# Mutating a minibinder against bacterial arsenate reductase

Target, bacterial arsenate reductase: MSPCTIYHNPQCSTSRNALALMRERGVEPQIIEYLKTPPDRATLQSLIAASGRPVSDFVRRKEALFDELNLGGESVTDAERLDALAAHPRLLERPIVVTERGTRLGRPVDAVLDILPPTAA

Starting minibinder: SFYAYYYMSPEQLLREARRIIRRAERKGINPDFLRRGYEKARRAVERGTFTYEIMENLIEEIDDYREALEQ

The predicted pose of the binder on its target:
Amino acid sequence: MSPCTIYHNPQCSTSRNALALMRERGVEPQIIEYLKTPPDRATLQSLIAASGRPVSDFVRRKEALFDELNLGGESVTDAERLDALAAHPRLLERPIVVTERGTRLGRPVDAVLDILPPTAA
Amino acid sequence: SFYAYYYMSPEQLLREARRIIRRAERKGINPDFLRRGYEKARRAVERGTFTYEIMENLIEEIDDYREALEQ
Repeated sequence: MSPCTIYHNPQCSTSRNALALMRERGVEPQIIEYLKTPPDRATLQSLIAASGRPVSDFVRRKEALFDELNLGGESVTDAERLDALAAHPRLLERPIVVTERGTRLGRPVDAVLDILPPTAA
Repeated sequence: SFYAYYYMSPEQLLREARRIIRRAERKGINPDFLRRGYEKARRAVERGTFTYEIMENLIEEIDDYREALEQ
């Protein structure tokens, strides 16, 4: 069985909804609480690339550190954003869901539907 | 803006959620999770149990769907 993974924060309702959606579709994923077990820079780069979304989408704008490091600035490179994500796990947007069908940032959470098996009949 | 939502009353947030749900339906984007968040918040307002946590969750869902609609 192909492993499925969710990069999860149990304090986040969107992250909890994504996990519940996976379970509803019969998928029991490996749960990575990224605040406790942070992915390294290479893993982050691979996840973001697989999602097809820009690096900036994975940097939480709500965190004070976002403004302090000017991570939304036009002169800030994707490499610098990745460095910041690796150094400061709290900056990582969640949930990130990986299945054999692809990788999605679950924002909105319905984006995950495209990579889950269909509902059982 | 995202921060402007924090100055809205619960009733204003509920109206905003409905507007975004209707836009999502018209554009063929499934609004199911926003609709669920809206209903939870609406019931909380009716029962006097609207918390900061419910407010934050609703705001994030509204903003997620608004961004998706602007694609």

All structures and outcomes below are a model's predictions, unverified by experiment.

## 1. Positions 33, 56, 60 and 68

The first mutant changed binder Phe33 to Asn, Glu56 to Gln, Glu60 to Tyr and Ala68 to Val. Phe33 had rested against target Asn17, Leu21, Val109 and Asp110, Glu60 had paired with target Arg107, and Ala68 had touched target Pro108; Glu56 had no steady partner.

The result was a looser predicted binder than the starting design, which remained the incumbent. Its placement was uncertain, but small, polar Asn probably covered the hydrophobic patch poorly.

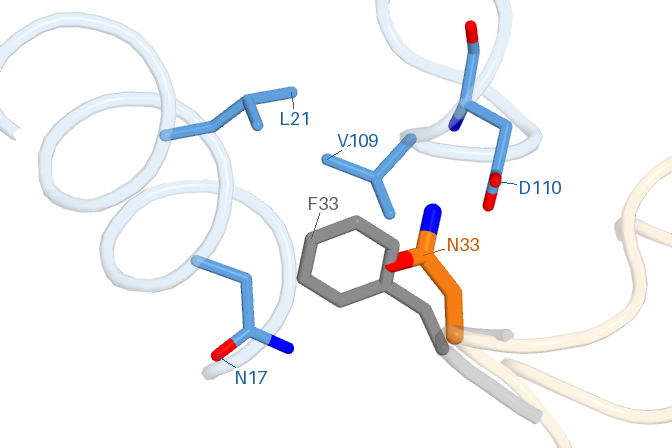
Phe33 to Asn, overlaid on the earlier pose, with the old side chain gray, the new orange, and target Asn17, Leu21, Val109 and Asp110 blue. Only one of the repeated predictions is pictured each time, with dashes for its possible hydrogen bonds; some don't hold up in repeat predictions, and the text doesn't count them.

## 2. Positions 2 and 32

Binder Phe2, which lay against target Lys62, went to Trp, and Asp32, which grazed target Asp110, went to Ser.

The computed verdict was beneficial, making this the incumbent. Trp2 kept the Lys62 contact, while Ser32 hydrogen-bonded to Asp110. Replacing a like charge with a hydroxyl may have helped, although neither mutation was tested alone.

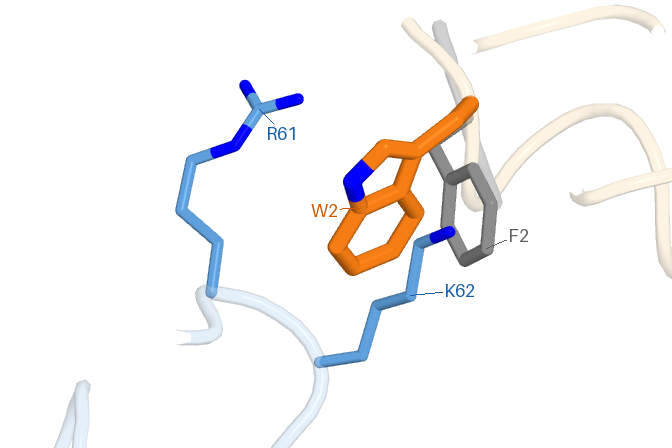
Phe2 to Trp beside target Arg61 and Lys62.

## 3. Positions 32, 33 and 68

The mutations were Ser32 to Asn, at the bond to target Asp110; Phe33 to Met, on the target's Leu21 and Val109 patch; and Ala68 to Arg, against target Pro108.

Modeling suggested that the binder lost much affinity. No reliable binding mode emerged, so the cause remained unclear.

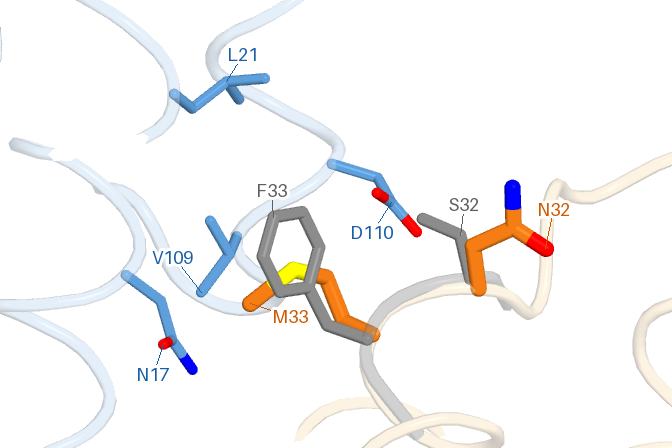
Phe33 to Met and Ser32 to Asn, overlaid on the earlier pose near target Leu21, Val109 and Asp110.

## 4. Positions 53, 60 and 68

This mutant combined Glu53 to Ala, Glu60 to Asp and Ala68 to Pro. The old residues had, respectively, brushed the target's Arg16, salt-bridged its Arg107 and touched its Pro108.

Binding was predicted to be compromised, and the binder's position became uncertain. Asp may have been too short for the salt bridge, and proline tends to disrupt helices.

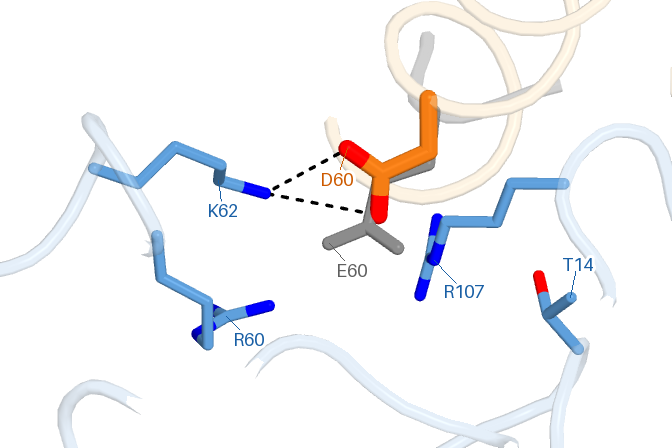
Glu60 to Asp near target Lys62 and Arg107.

## 5. Positions 32 and 33

Ser32 to Tyr and Phe33 to His replaced the binder's hydroxyl at target Asp110 and its ring on target Leu21 and Val109.

The modeled complex formed far less readily and had no dependable geometry. Tyr may have been too bulky, and His too polar.

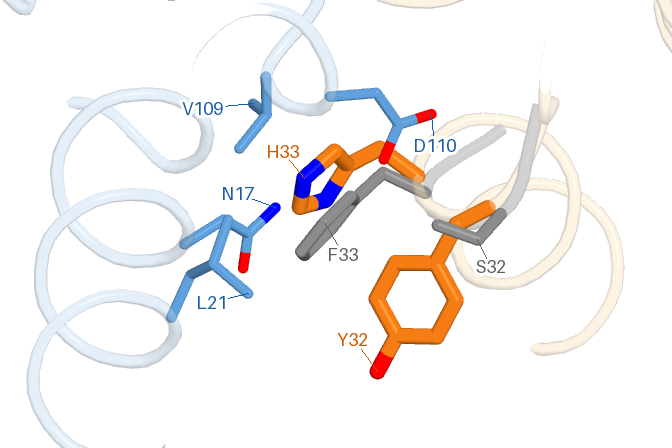
Phe33 to His and Ser32 to Tyr, overlaid on the earlier pose near target Leu21, Val109 and Asp110.

## 6. Positions 60, 61, 65 and 67

The binder's fourth helix received Glu60 to Asn, Glu61 to Val, Tyr65 to Glu and Glu67 to Asp. Glu60 and Glu67 had paired with target Arg107 and Arg61, Glu61 had skimmed target Asn17, and Tyr65 had covered target Pro108 while bonding to Asp110.

This yielded a far looser predicted binder than the incumbent, with unresolved contacts. Plausibly, a lost salt bridge and a new acid near target Asp110 both hurt.

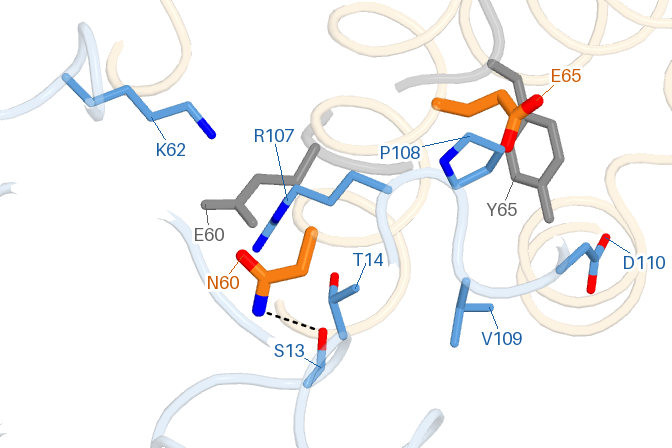
Glu60 to Asn and Tyr65 to Glu near target Arg107, Pro108 and Asp110.

## 7. Positions 2, 31 and 61

Next came Trp2 to Tyr, Pro31 to Ala and Glu61 to Met. Trp2 had leaned on target Lys62; the other two had scarcely reached target Asp110 and Asn17.

The model judged the mutant beneficial, and it became the incumbent. The mutated positions kept similar contacts, but binder Arg36 gained a salt bridge to target Glu24, Asn57 a hydrogen bond to target Asn17, and the Phe33 backbone one to target Asp110. The benefit may therefore have come from a subtle reseating.

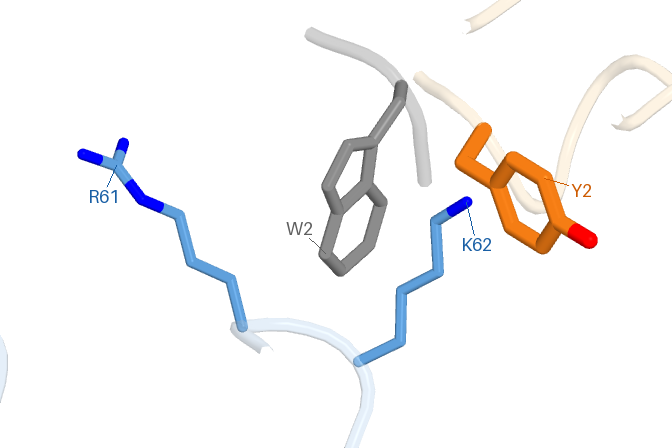
Trp2 to Tyr beside target Arg61 and Lys62.

## 8. Positions 12, 32 and 33

Gln12 to Glu, at a position without steady contact, accompanied Ser32 to Asp and Phe33 to Tyr. Ser32 had held target Asp110 through backbone and side chain, while Phe33 covered the hydrophobic patch.

Modeling indicated a loss of affinity. Tyr33 preserved the ring's contacts, but Asp32 kept only the backbone bond, and its carboxylate probably repelled Asp110.

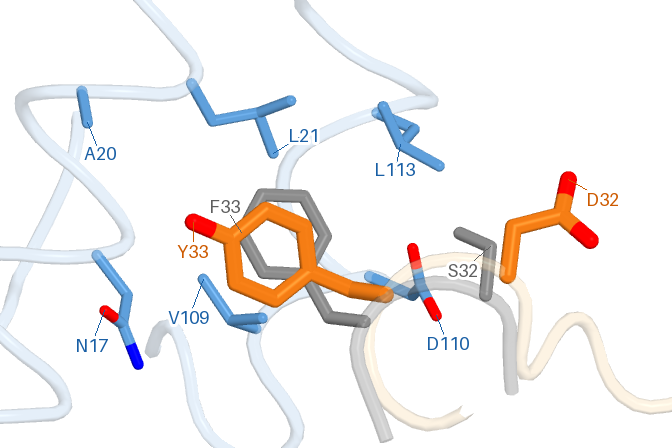
Phe33 to Tyr and Ser32 to Asp near target Leu21, Val109 and Asp110.

## 9. Positions 2 and 57

Binder Tyr2, against target Lys62, went to Phe. Asn57, which touched target Ser13 and hydrogen-bonded to Asn17, went to Asp.

These mutations would probably compromise binding. Phe2 still met Lys62 and Asp57 bonded to both Ser13 and Asn17, but binder Glu60 lost its bond to Ser13. Partly burying a new charge near Glu60 may have been costly.

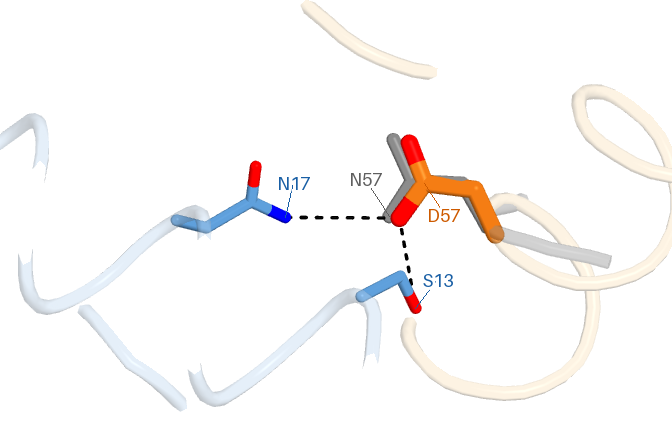
Asn57 to Asp beside target Ser13 and Asn17.

## 10. Positions 33 and 64

Phe33 to Trp enlarged the ring on the target's hydrophobic patch, and Asp64 to Glu lengthened an acid that had nestled against target Arg107 and Pro108, pairing with the arginine.

The complex was predicted to form far less readily, and no trustworthy arrangement was found. The longer acid may have spoiled a close fit, though its effect was not isolated.

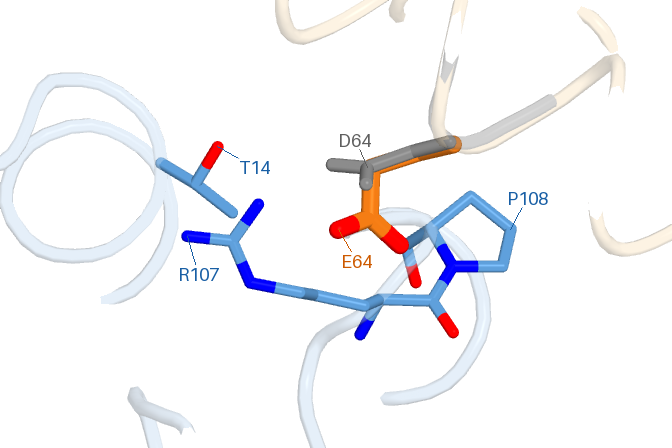
Asp64 to Glu, overlaid on the earlier pose near target Thr14, Arg107 and Pro108.

## 11. Positions 32, 53 and 63

Ser32 to Lys, Glu53 to Arg and Asp63 to Arg replaced the binder's partners for target Asp110, Arg16 and Lys62, respectively.

The resulting binder was computed to be far looser than the incumbent and could not be placed reliably. Reversing the acids' charges likely turned salt bridges into repulsions.

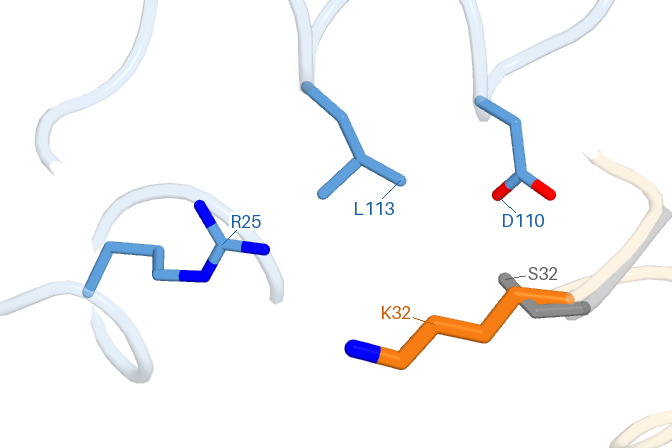
Ser32 to Lys near target Arg25, Asp110 and Leu113.

## 12. Positions 53 and 68

Binder Glu53, salt-bridged to target Arg16, went to Trp, and Ala68, against target Pro108, went to Thr.

The predicted verdict was strongly detrimental. Thr68 still touched Pro108, but Trp53 hardly reached Arg16, and binder Ser32 lost a hydrogen bond to target Asp110. These polar losses probably contributed.

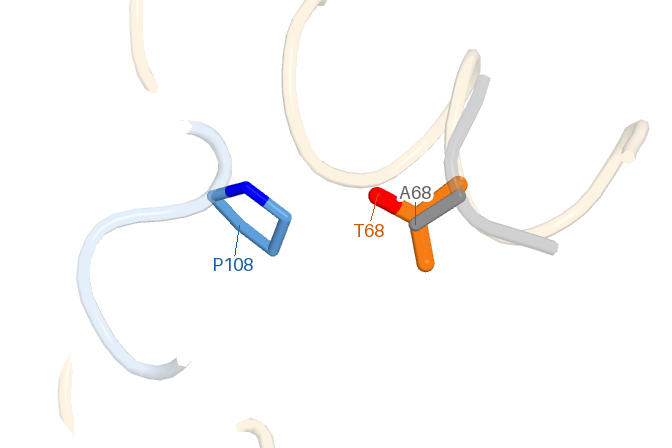
Ala68 to Thr beside target Pro108.

## 13. Positions 2, 60, 64 and 65

This mutant carried Tyr2 to Trp, Glu60 to Tyr, Asp64 to Trp and Tyr65 to Met. Tyr2 had met target Lys62, both acids had paired with target Arg107, and Tyr65 had engaged target Pro108 and Asp110.

Modeling suggested a large loss of affinity and left the contacts undetermined. Bulky neutral rings were presumably poor substitutes for acids around Arg107.

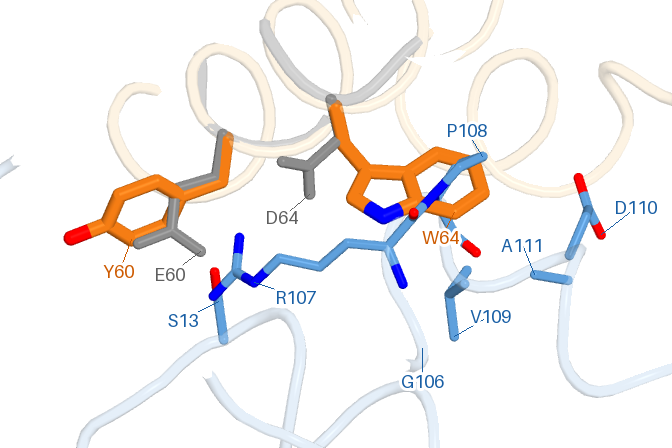
Glu60 to Tyr and Asp64 to Trp, overlaid on the earlier pose near target Ser13, Arg107 and Pro108.

## 14. Positions 33, 37, 40 and 55

Phe33 to Trp returned, with Gly37 to Ala, Lys40 to Glu and Met55 to Lys. Only Phe33 had made steady contact, with target Asn17, Leu21, Val109 and Asp110.

Binding was predicted to be greatly improved, and this mutant became the incumbent. Trp33 kept those contacts and added target Ala20. Binder Met61 settled against target Thr14 and Val109, while Glu60 traded hydrogen bonds to target Ser13 and Thr14 for packing against Ser13.

The larger ring probably covered the patch better, and Ala37 may have steadied its helix. Since mutant 10 also contained Trp33, either Glu64 hurt there or Trp needed its new companions.

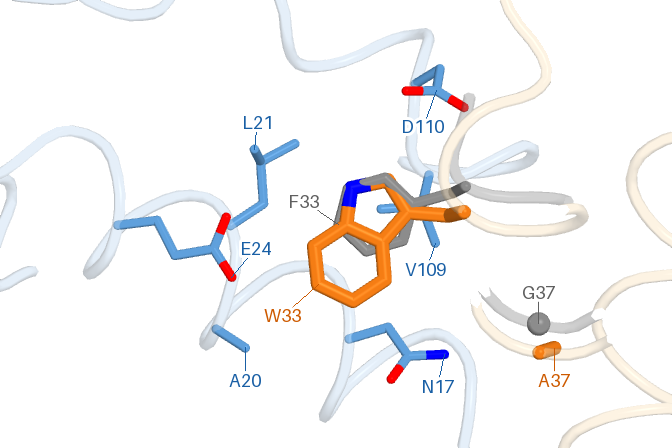
Phe33 to Trp and Gly37 to Ala near target Asn17, Ala20, Leu21 and Val109.

## 15. Positions 30, 60, 65 and 68

The mutations were Asn30 to Ser, Glu60 to Asp, Tyr65 to Lys and Ala68 to Val. Asn30 and Tyr65 had contacted target Asp110, Glu60 had bridged target Lys62 and Arg107, and Tyr65 and Ala68 had lain against target Pro108.

In the model, the complex formed much less readily and lacked a clear orientation. A shortened acid and a missing ring were plausible causes.

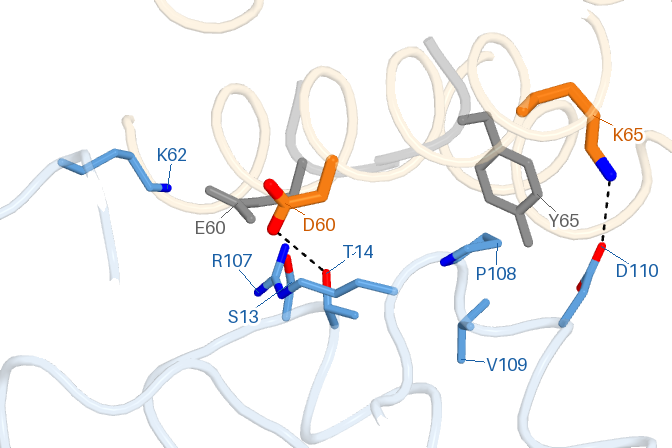
Glu60 to Asp and Tyr65 to Lys near target Lys62, Arg107, Pro108 and Asp110.

## 16. Positions 33 and 65

Trp33 to Tyr altered the ring on the target's hydrophobic patch, and Tyr65 to Lys replaced the one spanning target Pro108 and Asp110.

The mutant was a far looser predicted binder than the incumbent, with no credible placement. Because Tyr33 had maintained packing in mutant 8, Lys65 seemed the likelier cause, though both could have contributed.

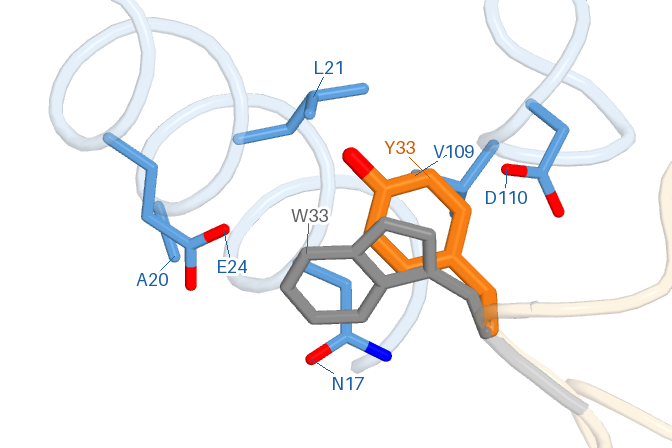
Trp33 to Tyr, overlaid on the earlier pose near target Ala20, Leu21 and Val109.

## 17. Positions 2, 60 and 64

Tyr2 to Phe came with Glu60 to Leu and Asp64 to Glu. Tyr2 and Glu60 had contacted target Lys62, both acids had paired with target Arg107, and Asp64 had bonded to target Thr14.

The computed verdict was strongly detrimental, with the geometry unsettled. Removing one acid and lengthening the other probably disrupted the pairing with Arg107.

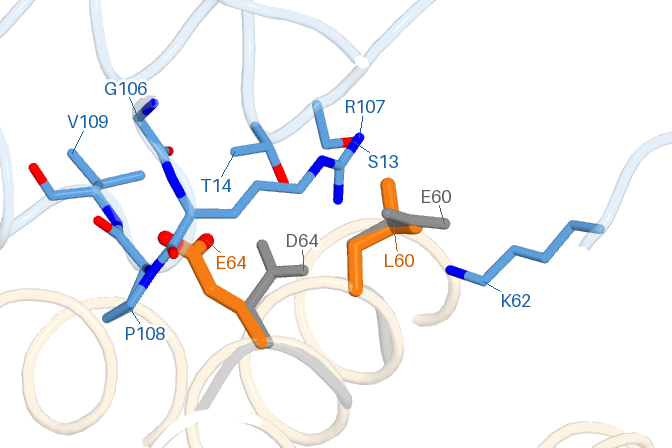
Asp64 to Glu and Glu60 to Leu, overlaid on the earlier pose near target Thr14, Lys62 and Arg107.

## What the target wanted

Mutant 14 was the best design, with far better predicted binding than the start. It carried Phe2 to Tyr, Pro31 to Ala, Asp32 to Ser, Phe33 to Trp, Gly37 to Ala, Lys40 to Glu, Met55 to Lys and Glu61 to Met.

Final sequence: SYYAYYYMSPEQLLREARRIIRRAERKGINASWLRRAYEEARRAVERGTFTYEIKENLIEMIDDYREALEQ

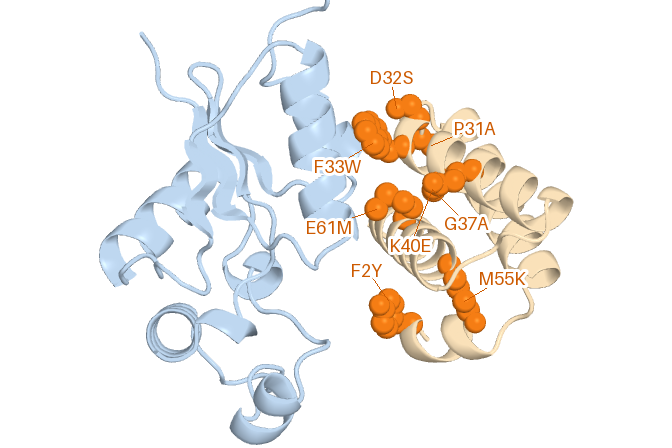
The final complex, with the target pale blue, the binder pale orange and side chains that differ from the start as orange spheres.

The predictions favored a large aromatic at binder position 33, over target Ala20, Leu21 and Val109, and a small hydroxyl at 32 for target Asp110. They also favored Glu60 and Asp64 around target Arg107, with Tyr65 and a compact Ala68 against target Pro108. Around this core, binder Tyr2 and Asp63 met target Lys62, Arg36 paired with target Glu24, Asn57 bonded to target Asn17, and Met61 covered target Thr14 and Val109.

Because mutations always came in groups, individual preferences remained inferences. The predictions disfavored mutants with charge or bulk at binder position 32, smaller or more polar residues at 33, an acid at 57, loss of the acids at 53 or 63, altered length or charge at 60 or 64, no ring at 65, or anything larger than Ala at 68.